# Designing a nanobody against Cts2N

The target is Cts2N, a type VI secretion system protein from Enterobacteriaceae.

Target sequence: MIETVPDANDNAPVAVDIVAVSDSALTPTVQALTAAQWFNAKSQLLRDAPDGLRVWSLELVPGSRFVANENPLLGAQAEAILLFARYRSEGEHRLRLDNDNALHLLLMTDEAVLAP

Starting nanobody, numbered sequentially along the chain: QVQLQESGGGLVQPGGSLRLSCTASESFYKIVIMGWYRQISGKERELVARIRIHFGETDYSDSVKGRFTITRDNTKNTVYLQMNSLKRGDTAVYYCNAFVARGNEVEEIWGQGTQVTVSS

In silico complex, binder last:
Amino acid sequence: MIETVPDANDNAPVAVDIVAVSDSALTPTVQALTAAQWFNAKSQLLRDAPDGLRVWSLELVPGSRFVANENPLLGAQAEAILLFARYRSEGEHRLRLDNDNALHLLLMTDEAVLAP
Amino acid sequence: QVQLQESGGGLVQPGGSLRLSCTASESFYKIVIMGWYRQISGKERELVARIRIHFGETDYSDSVKGRFTITRDNTKNTVYLQMNSLKRGDTAVYYCNAFVARGNEVEEIWGQGTQVTVSS
Repeated sequence: MIETVPDANDNAPVAVDIVAVSDSALTPTVQALTAAQWFNAKSQLLRDAPDGLRVWSLELVPGSRFVANENPLLGAQAEAILLFARYRSEGEHRLRLDNDNALHLLLMTDEAVLAP
Repeated sequence: QVQLQESGGGLVQPGGSLRLSCTASESFYKIVIMGWYRQISGKERELVARIRIHFGETDYSDSVKGRFTITRDNTKNTVYLQMNSLKRGDTAVYYCNAFVARGNEVEEIWGQGTQVTVSS
């Protein structure tokens, strides 16, 4: 579930990419990226590693609640799962996720956080 | 560092009412959840009521449903606990609690506690 606060991202949609990294050689590179760097490099990284990365892309509207019935990353063998949220504000805007847990994400005004 | 300041505790007769207040030192836009826990003497701390600051959803323990109401005033960075039909079993220290976003992490913080005593 993804909940987006009404004033998120200066009242603009938030692009969210959830990235399953299955090639351990890529993990240090991907987990060092900020969200801005990820979104800028995304096309190149996917071309260079077509079997090493899987991406689930979402766009979340301020004030929305999104509940997915399917997880397209389900069953992926992943060394790491990373989330990148494209905020206008300064920051890394990156989260490391657990492979097996249900995702409860809160898109705050200028940061993405895992809901408690 | 976010701080929570509680007020409104005291002594009240059974059947009476009290209103607790908890003010956060920062604007609510970083606060995810605020609420109240209580510790009855000799027992573990238990949830009383909580509210999701941005969405207004509330949650109550069964022991207080219908008697207690949590509300928020985002312009004052304050939550209120209206306690009606108080019973001797409601005697406890009431603690304000909040989950605050700090960067991409969420931190749990607590107030100092306020005593509520229900006695004739």

All structures here are computed, and each substitution's effect is inferred from those predictions rather than measured.

## 1. Arg102 to Val and Asn104 to Gly

The reference, meaning the best design so far, is initially the starting nanobody. What happens when its CDR3 takes Arg102 to Val and Asn104 to Gly?

The variant is predicted to bind better and becomes the reference. Asn104 lay against the target's Leu95 and hydrogen-bonded to the backbone of Arg94. Gly104 instead uses its own backbone to bond with the target's Glu111 and the backbone of Leu114. Val102 grazes Glu111, whereas Arg102 had no stable partner. Glycine may let the loop approach more closely, though neither substitution is tested alone.

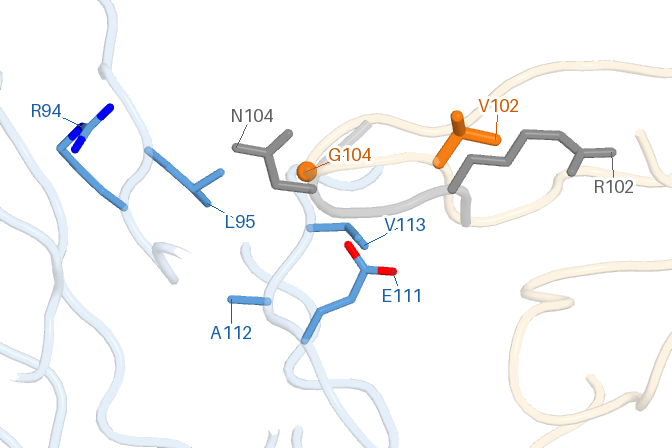
Arg102 to Val and Asn104 to Gly near the target's Arg94, Leu95 and Glu111, with old side chains gray, new ones orange and target residues blue. Each close-up shows one of several predicted models, with close polar atoms joined by dashes; the text goes by what most predictions agree on, which may be fewer bonds.

## 2. Ile31 to Asn and Phe55 to Lys

How does the nanobody fare with Ile31 to Asn in CDR1 and Phe55 to Lys in CDR2?

It is predicted to bind far worse, with no reliable docking position, so the reference stays. Ile31 only brushed the target's Met108, but Phe55 rested on Glu3, Thr4, Val5 and Leu106. A flexible, charged lysine is probably a poor replacement for that broad ring, although Asn31 may share the blame.

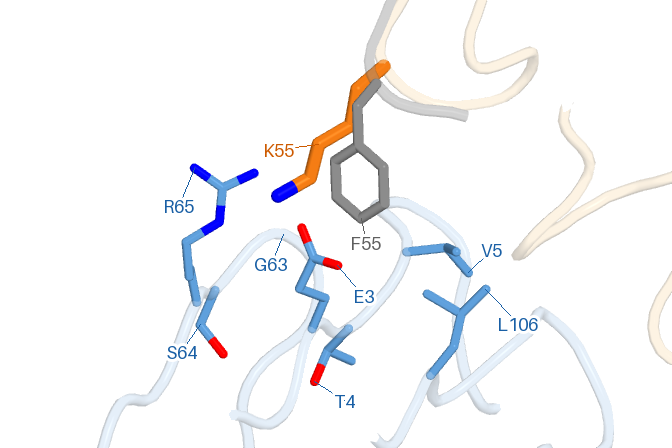
Phe55 to Lys, laid onto the earlier design's pose, beside the target's Glu3, Thr4, Val5 and Leu106.

## 3. Arg52 to Ser

What does Arg52 to Ser do in the nanobody's CDR2?

This substitution is expected to reduce affinity and is dropped. Arg52 formed a salt bridge with the target's Glu3, despite lying near the similarly charged Arg65. Short, neutral serine finds no lasting partner. The nanobody's His54 also leaves the target's Met108, and Gly104 loses its bond to Leu114, suggesting that the bridge helps position the wider interface.

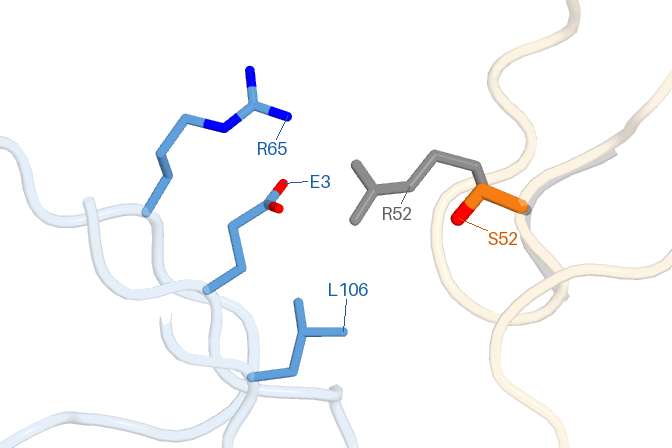
Arg52 to Ser near the target's Glu3, Arg65 and Leu106.

## 4. Val106 to Lys

What follows from Val106 to Lys in the nanobody's CDR3?

Predicted binding falls sharply, and the reference is kept. The valine nestled against the target's Val113 and Pro116, whereas the lysine variant cannot be placed with confidence. This nonpolar patch seems to suit a compact hydrophobic side chain much better than a long, charged one.

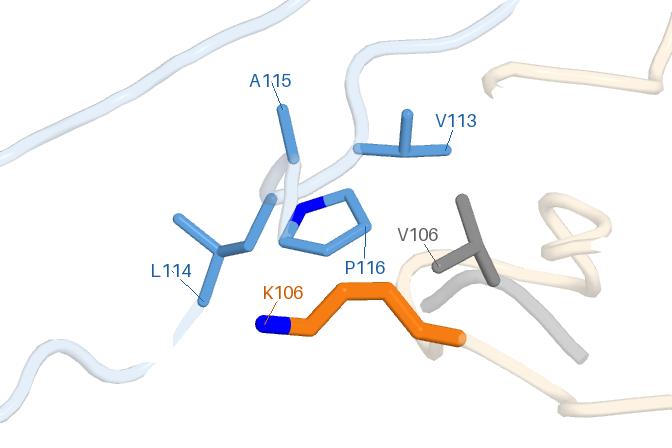
Val106 to Lys beside the target's Val113 and Pro116.

## 5. Phe55 to Tyr and Val106 to Met

How do Phe55 to Tyr and Val106 to Met affect the nanobody?

Together they underperform badly in silico and are discarded. Phe55 covered the target's residues 3 to 5 and Leu106, and Val106 met Val113 and Pro116, but now no dependable pose emerges. Tyrosine adds a hydroxyl, while methionine is longer and more flexible than valine. Either might spoil a close fit, even though both are chemically modest changes.

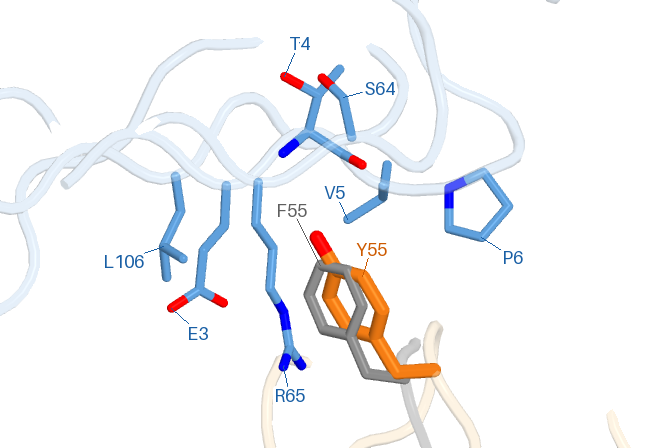
Phe55 to Tyr near the target's Glu3, Thr4, Val5 and Leu106.

## 6. Arg52 to His and His54 to Met

What is the effect of pairing Arg52 to His with His54 to Met in the nanobody's CDR2?

The pair is expected to reduce affinity greatly, so neither is kept. Arg52 bridged to the target's Glu3, and His54 leaned on Val5 and Met108. Histidine is shorter than arginine and mostly uncharged, and methionine lacks a ring. With the binding arrangement now uncertain, their separate effects cannot be traced.

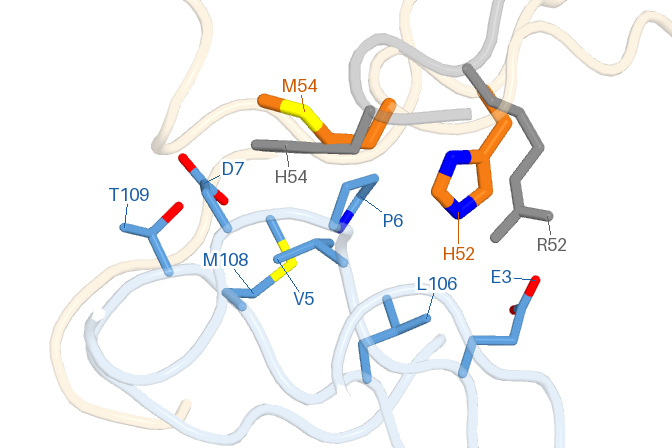
Arg52 to His and His54 to Met near the target's Glu3, Val5 and Met108.

## 7. Ile31 to Leu and Phe55 to Val

How does the nanobody respond to Ile31 to Leu and Phe55 to Val?

Predicted binding is much weaker, and the reference stands. Both positions stay hydrophobic, yet the model settles on no convincing complex. Ile31 merely skimmed the target's Met108, so the likelier cause is that valine is too small to cover Phe55's patch of Glu3, Thr4, Val5 and Leu106.

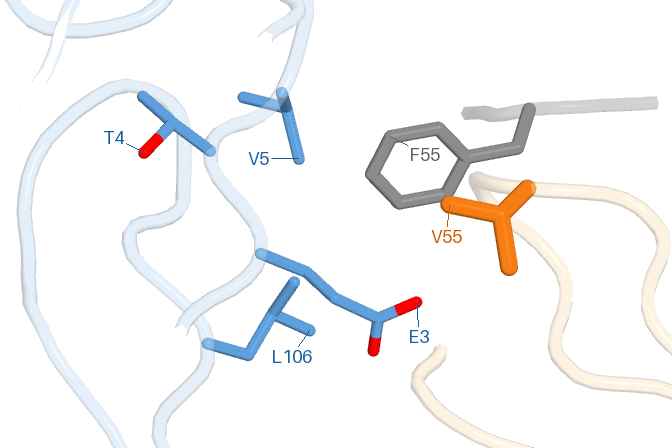
Phe55 to Val beside the target's Glu3, Thr4, Val5 and Leu106.

## 8. Ile31 to Thr and Phe55 to Met

What if the nanobody carries Ile31 to Thr and Phe55 to Met?

This variant underperforms in silico and is set aside. Thr31 brushes the target's Met108, as isoleucine did. Met55 holds Glu3 and Thr4 but gives up Val5 and Leu106, and the Arg52 bridge to Glu3 and Gly104 bond to Leu114 both disappear. Methionine appears to fill only part of the ring's role.

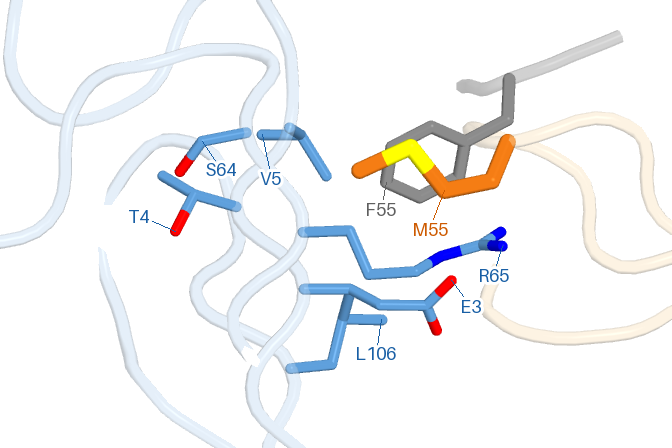
Phe55 to Met beside the target's Glu3, Thr4, Val5 and Leu106.

## 9. His54 to Phe and Gly104 to Ser

What comes of His54 to Phe and Gly104 to Ser in the nanobody?

They are predicted to diminish binding severely and are not carried forward. Phe54 retains histidine's contacts with the target's Val5 and Met108. Ser104, however, trades glycine's hydrogen bonds for glancing contacts with Leu95, Glu111, Ala112 and Val113. Arg52 also loses the target's Glu3, and Phe55 loses Val5. Even a small side chain at 104 may crowd the loop, though Phe54 could contribute.

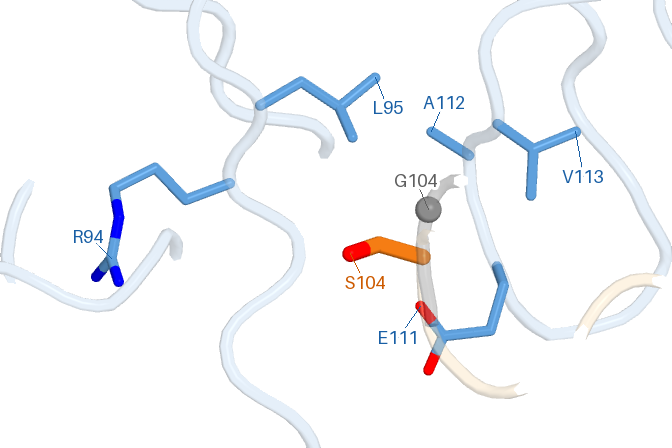
Gly104 to Ser near the target's Leu95, Glu111, Ala112 and Val113.

## 10. Gly103 to Phe

What does Gly103 to Phe do in the nanobody's CDR3?

Predicted binding is essentially unchanged, and the reference keeps its glycine. Both residues hydrogen-bond to the target's Glu111 through their backbone, which needs no particular side chain. The ring finds no additional partner, which probably explains why it brings no gain.

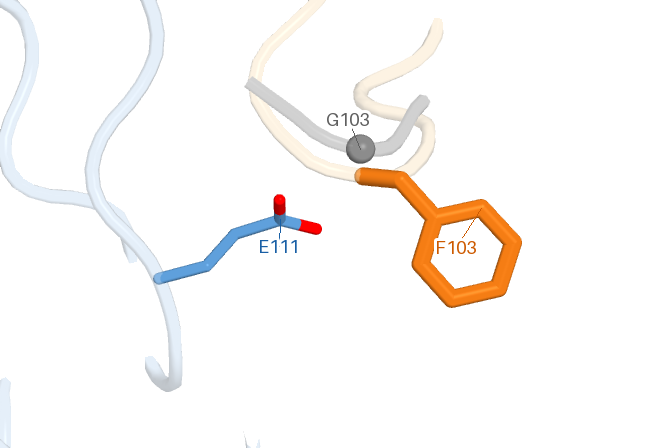
Gly103 to Phe beside the target's Glu111.

## 11. Val32 to Trp and Arg52 to Phe

How does the nanobody do with Val32 to Trp in CDR1 and Arg52 to Phe in CDR2?

It performs about the same in silico, so the reference stays. Phe52 loses the bridge to the target's Glu3. Trp32 keeps valine's contact with Leu106 and exchanges Met108 for His104 and Ala115. The nanobody's Phe55 swaps the target's Thr4 for Gly63, and Val106 gains Ala115. The new packing may offset the missing salt bridge.

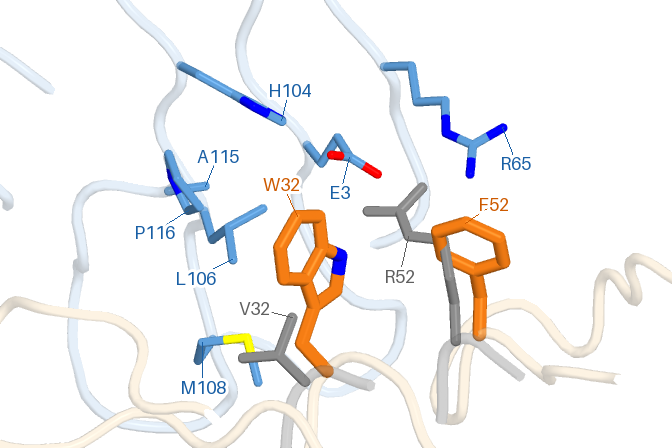
Val32 to Trp and Arg52 to Phe near the target's Glu3, His104, Leu106 and Ala115.

## 12. Tyr29 to Ser and Phe99 to Trp

What results from Tyr29 to Ser in the nanobody's CDR1 and Phe99 to Trp in CDR3?

The pair is expected to enhance affinity, and this variant becomes the reference. Ser29 sits against the target's Thr109 just as tyrosine did, and Trp99, like phenylalanine, only grazes Pro116. These unchanged contacts explain neither the gain nor which substitution supplies it.

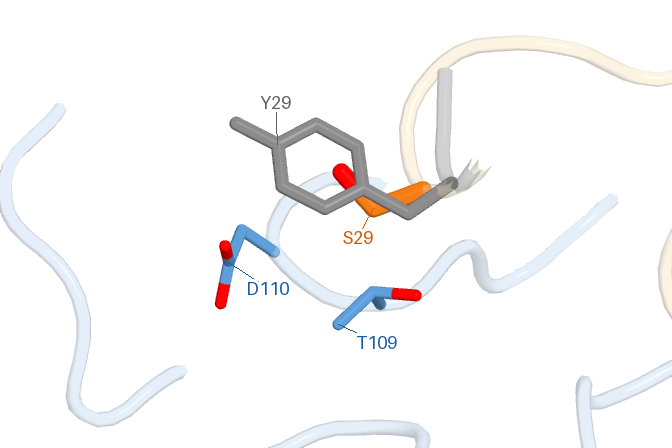
Tyr29 to Ser near the target's Thr109 and Asp110.

## 13. Glu57 to Arg and Gly103 to Leu

How do Glu57 to Arg in CDR2 and Gly103 to Leu in CDR3 affect the nanobody?

The variant is predicted to bind far worse and is dropped. Reversing the charge at 57 replaces a salt bridge to the target's Arg65 with one to Glu3. Leu103 makes a backbone hydrogen bond to Glu111, which glycine only brushed in this reference. The contacts offer no clear explanation, though Arg57 might compete with the nanobody's Arg52 for Glu3.

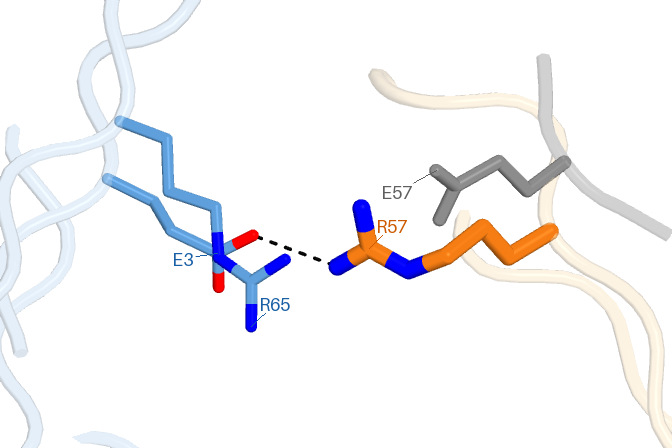
Glu57 to Arg near the target's Glu3 and Arg65.

## 14. Val32 to Ile

What happens with Val32 to Ile in the nanobody's CDR1?

This substitution is predicted to boost binding and joins the reference. Isoleucine keeps valine's contacts with the target's Leu106 and Met108 and also reaches Pro116. The nanobody's Ala101 settles against Glu111, while Gly104 loses its bond to Leu114. The extra carbon plausibly fills this hydrophobic patch more completely.

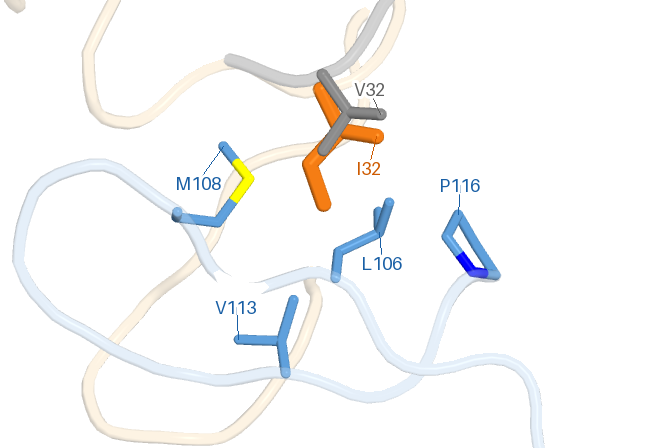
Val32 to Ile near the target's Leu106, Met108 and Pro116.

## 15. Arg52 to Ser

What does Arg52 to Ser do in the current reference?

It is expected to reduce affinity sharply, more than in variant 3, so arginine stays. Serine again makes no stable contact, and the bridge to the target's Glu3 is gone. Since nothing else is substituted, arginine's attraction to Glu3 appears to outweigh any repulsion from the target's Arg65.

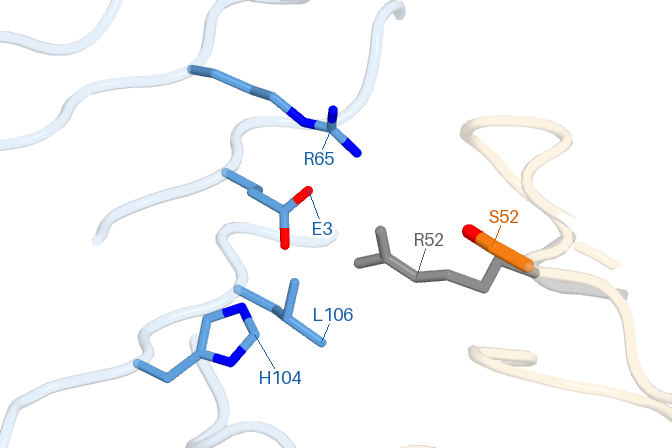
Arg52 to Ser beside the target's Glu3 and Arg65.

## 16. Arg52 to Phe and Gly103 to Tyr

How does the nanobody fare with Arg52 to Phe and Gly103 to Tyr?

It underperforms heavily in silico, leaving the reference in place. Tyr103 preserves the backbone bond to the target's Glu111, but Phe52 forfeits the Glu3 bridge and gains no partner. Phe55 also slips off the target's Val5, and Ala101 off Glu111. Unlike variant 11, this one has no Trp32 that might compensate, although Tyr103 may carry its own cost.

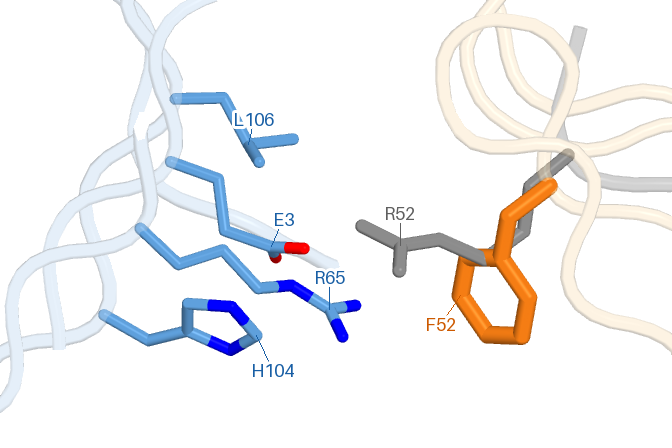
Arg52 to Phe near the target's Glu3 and Arg65.

## 17. Lys30 to Arg and Glu57 to Asp

What follows from Lys30 to Arg in the nanobody's CDR1 and Glu57 to Asp in CDR2?

The variant outperforms the reference in silico and replaces it. Arg30 brushes the target's Met108, as lysine did, and now also Glu111, whose negative charge may suit it. The shorter Asp57 loses the salt bridge to the target's Arg65, so that bridge seems dispensable. These contacts do little to explain the gain, and neither substitution can be credited alone.

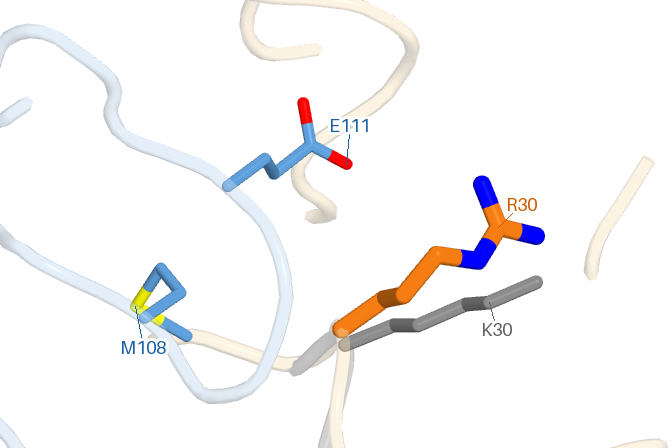
Lys30 to Arg near the target's Met108 and Glu111.

## 18. Ile32 to Val and Gly104 to Ser

What is the effect of Ile32 to Val and Gly104 to Ser on the nanobody?

Predicted binding drops steeply, and both are discarded. Val32 keeps the target's Met108 but touches Leu106 in place of Pro116, undoing the substitution from variant 14. Ser104 loses the backbone bond to Glu111 and only skims Leu95, Ala112 and Val113. Both probably contribute, and a new bridge from Asp57 to the target's Arg65 does not make up the loss.

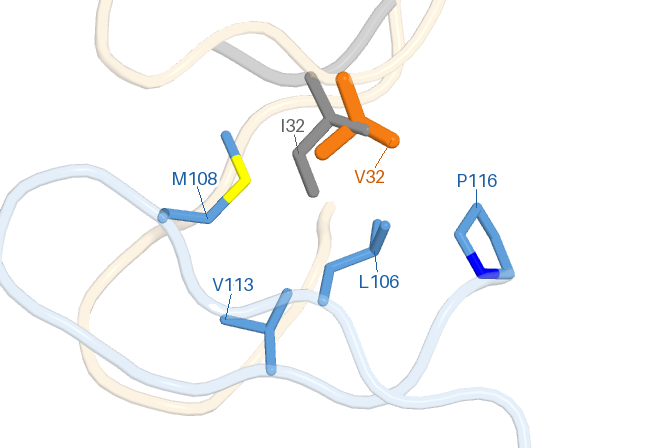
Ile32 to Val near the target's Leu106, Met108 and Pro116.

## 19. His54 to Ile and Val102 to Phe

How do His54 to Ile and Val102 to Phe affect the nanobody?

They are predicted to diminish binding greatly, so the reference holds. Ile54 keeps the target's Val5 and adds Leu106, while Phe102 grazes Glu111 as valine did. Phe55, though, exchanges the target's Val5 for Gly63 and Arg65, Ala101 loses Glu111, and Asp57 approaches the like-charged Glu3. Either substitution may have nudged the loops out of their favored positions.

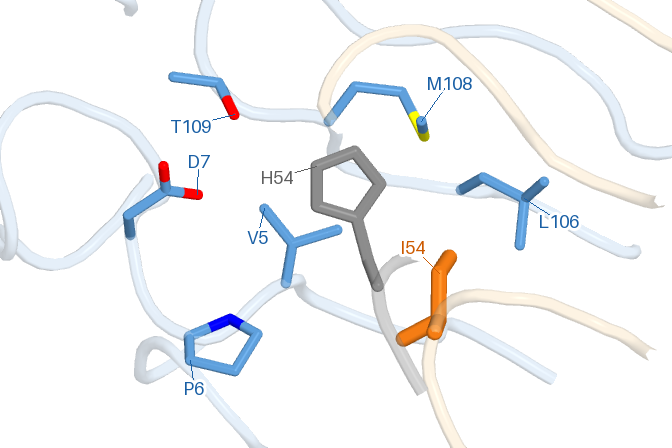
His54 to Ile near the target's Val5, Leu106 and Met108.

## What the predictions favor

The best design is variant 17, which is predicted to bind far better than the start and has a confidently modelled interface. It carries Tyr29 to Ser, Lys30 to Arg, Val32 to Ile, Glu57 to Asp, Phe99 to Trp, Arg102 to Val and Asn104 to Gly.

Final nanobody: QVQLQESGGGLVQPGGSLRLSCTASESFSRIIIMGWYRQISGKERELVARIRIHFGDTDYSDSVKGRFTITRDNTKNTVYLQMNSLKRGDTAVYYCNAWVAVGGEVEEIWGQGTQVTVSS

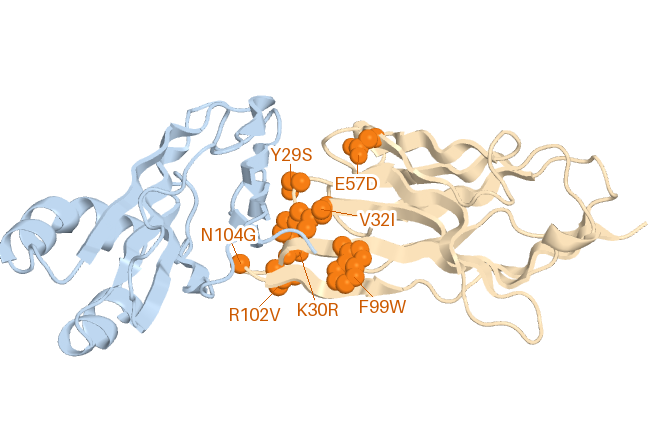
The final complex, with the target pale blue, the nanobody pale orange and side chains that differ from the start as orange spheres.

Near the target's N-terminus, the predictions favor a long, positive side chain at nanobody position 52 to pair with Glu3, phenylalanine at 55 to cover Glu3, Thr4 and Val5, and histidine at 54 against Val5. Every variant that replaced residue 54 or 55 underperformed, though each carried another substitution.

Near the target's C-terminus, they favor branched hydrophobic residues, with the nanobody's Ile32 against Met108 and Pro116, and its Val106 against Val113 and Pro116. Trp99 and Ala101 add packing on the same stretch, and Ser29 meets the target's Thr109. Glycines at 103 and 104 offer their backbones to the target's Glu111, with 104 seemingly the less tolerant of a side chain.

The predictions argue against lysine at nanobody position 106 and against giving up Arg52 without compensating contacts. They also caution, less directly, against serine at 104 and a positive charge at 57. An added salt bridge or hydrophobic contact is not enough by itself, as several variants gained one and were still predicted to bind worse.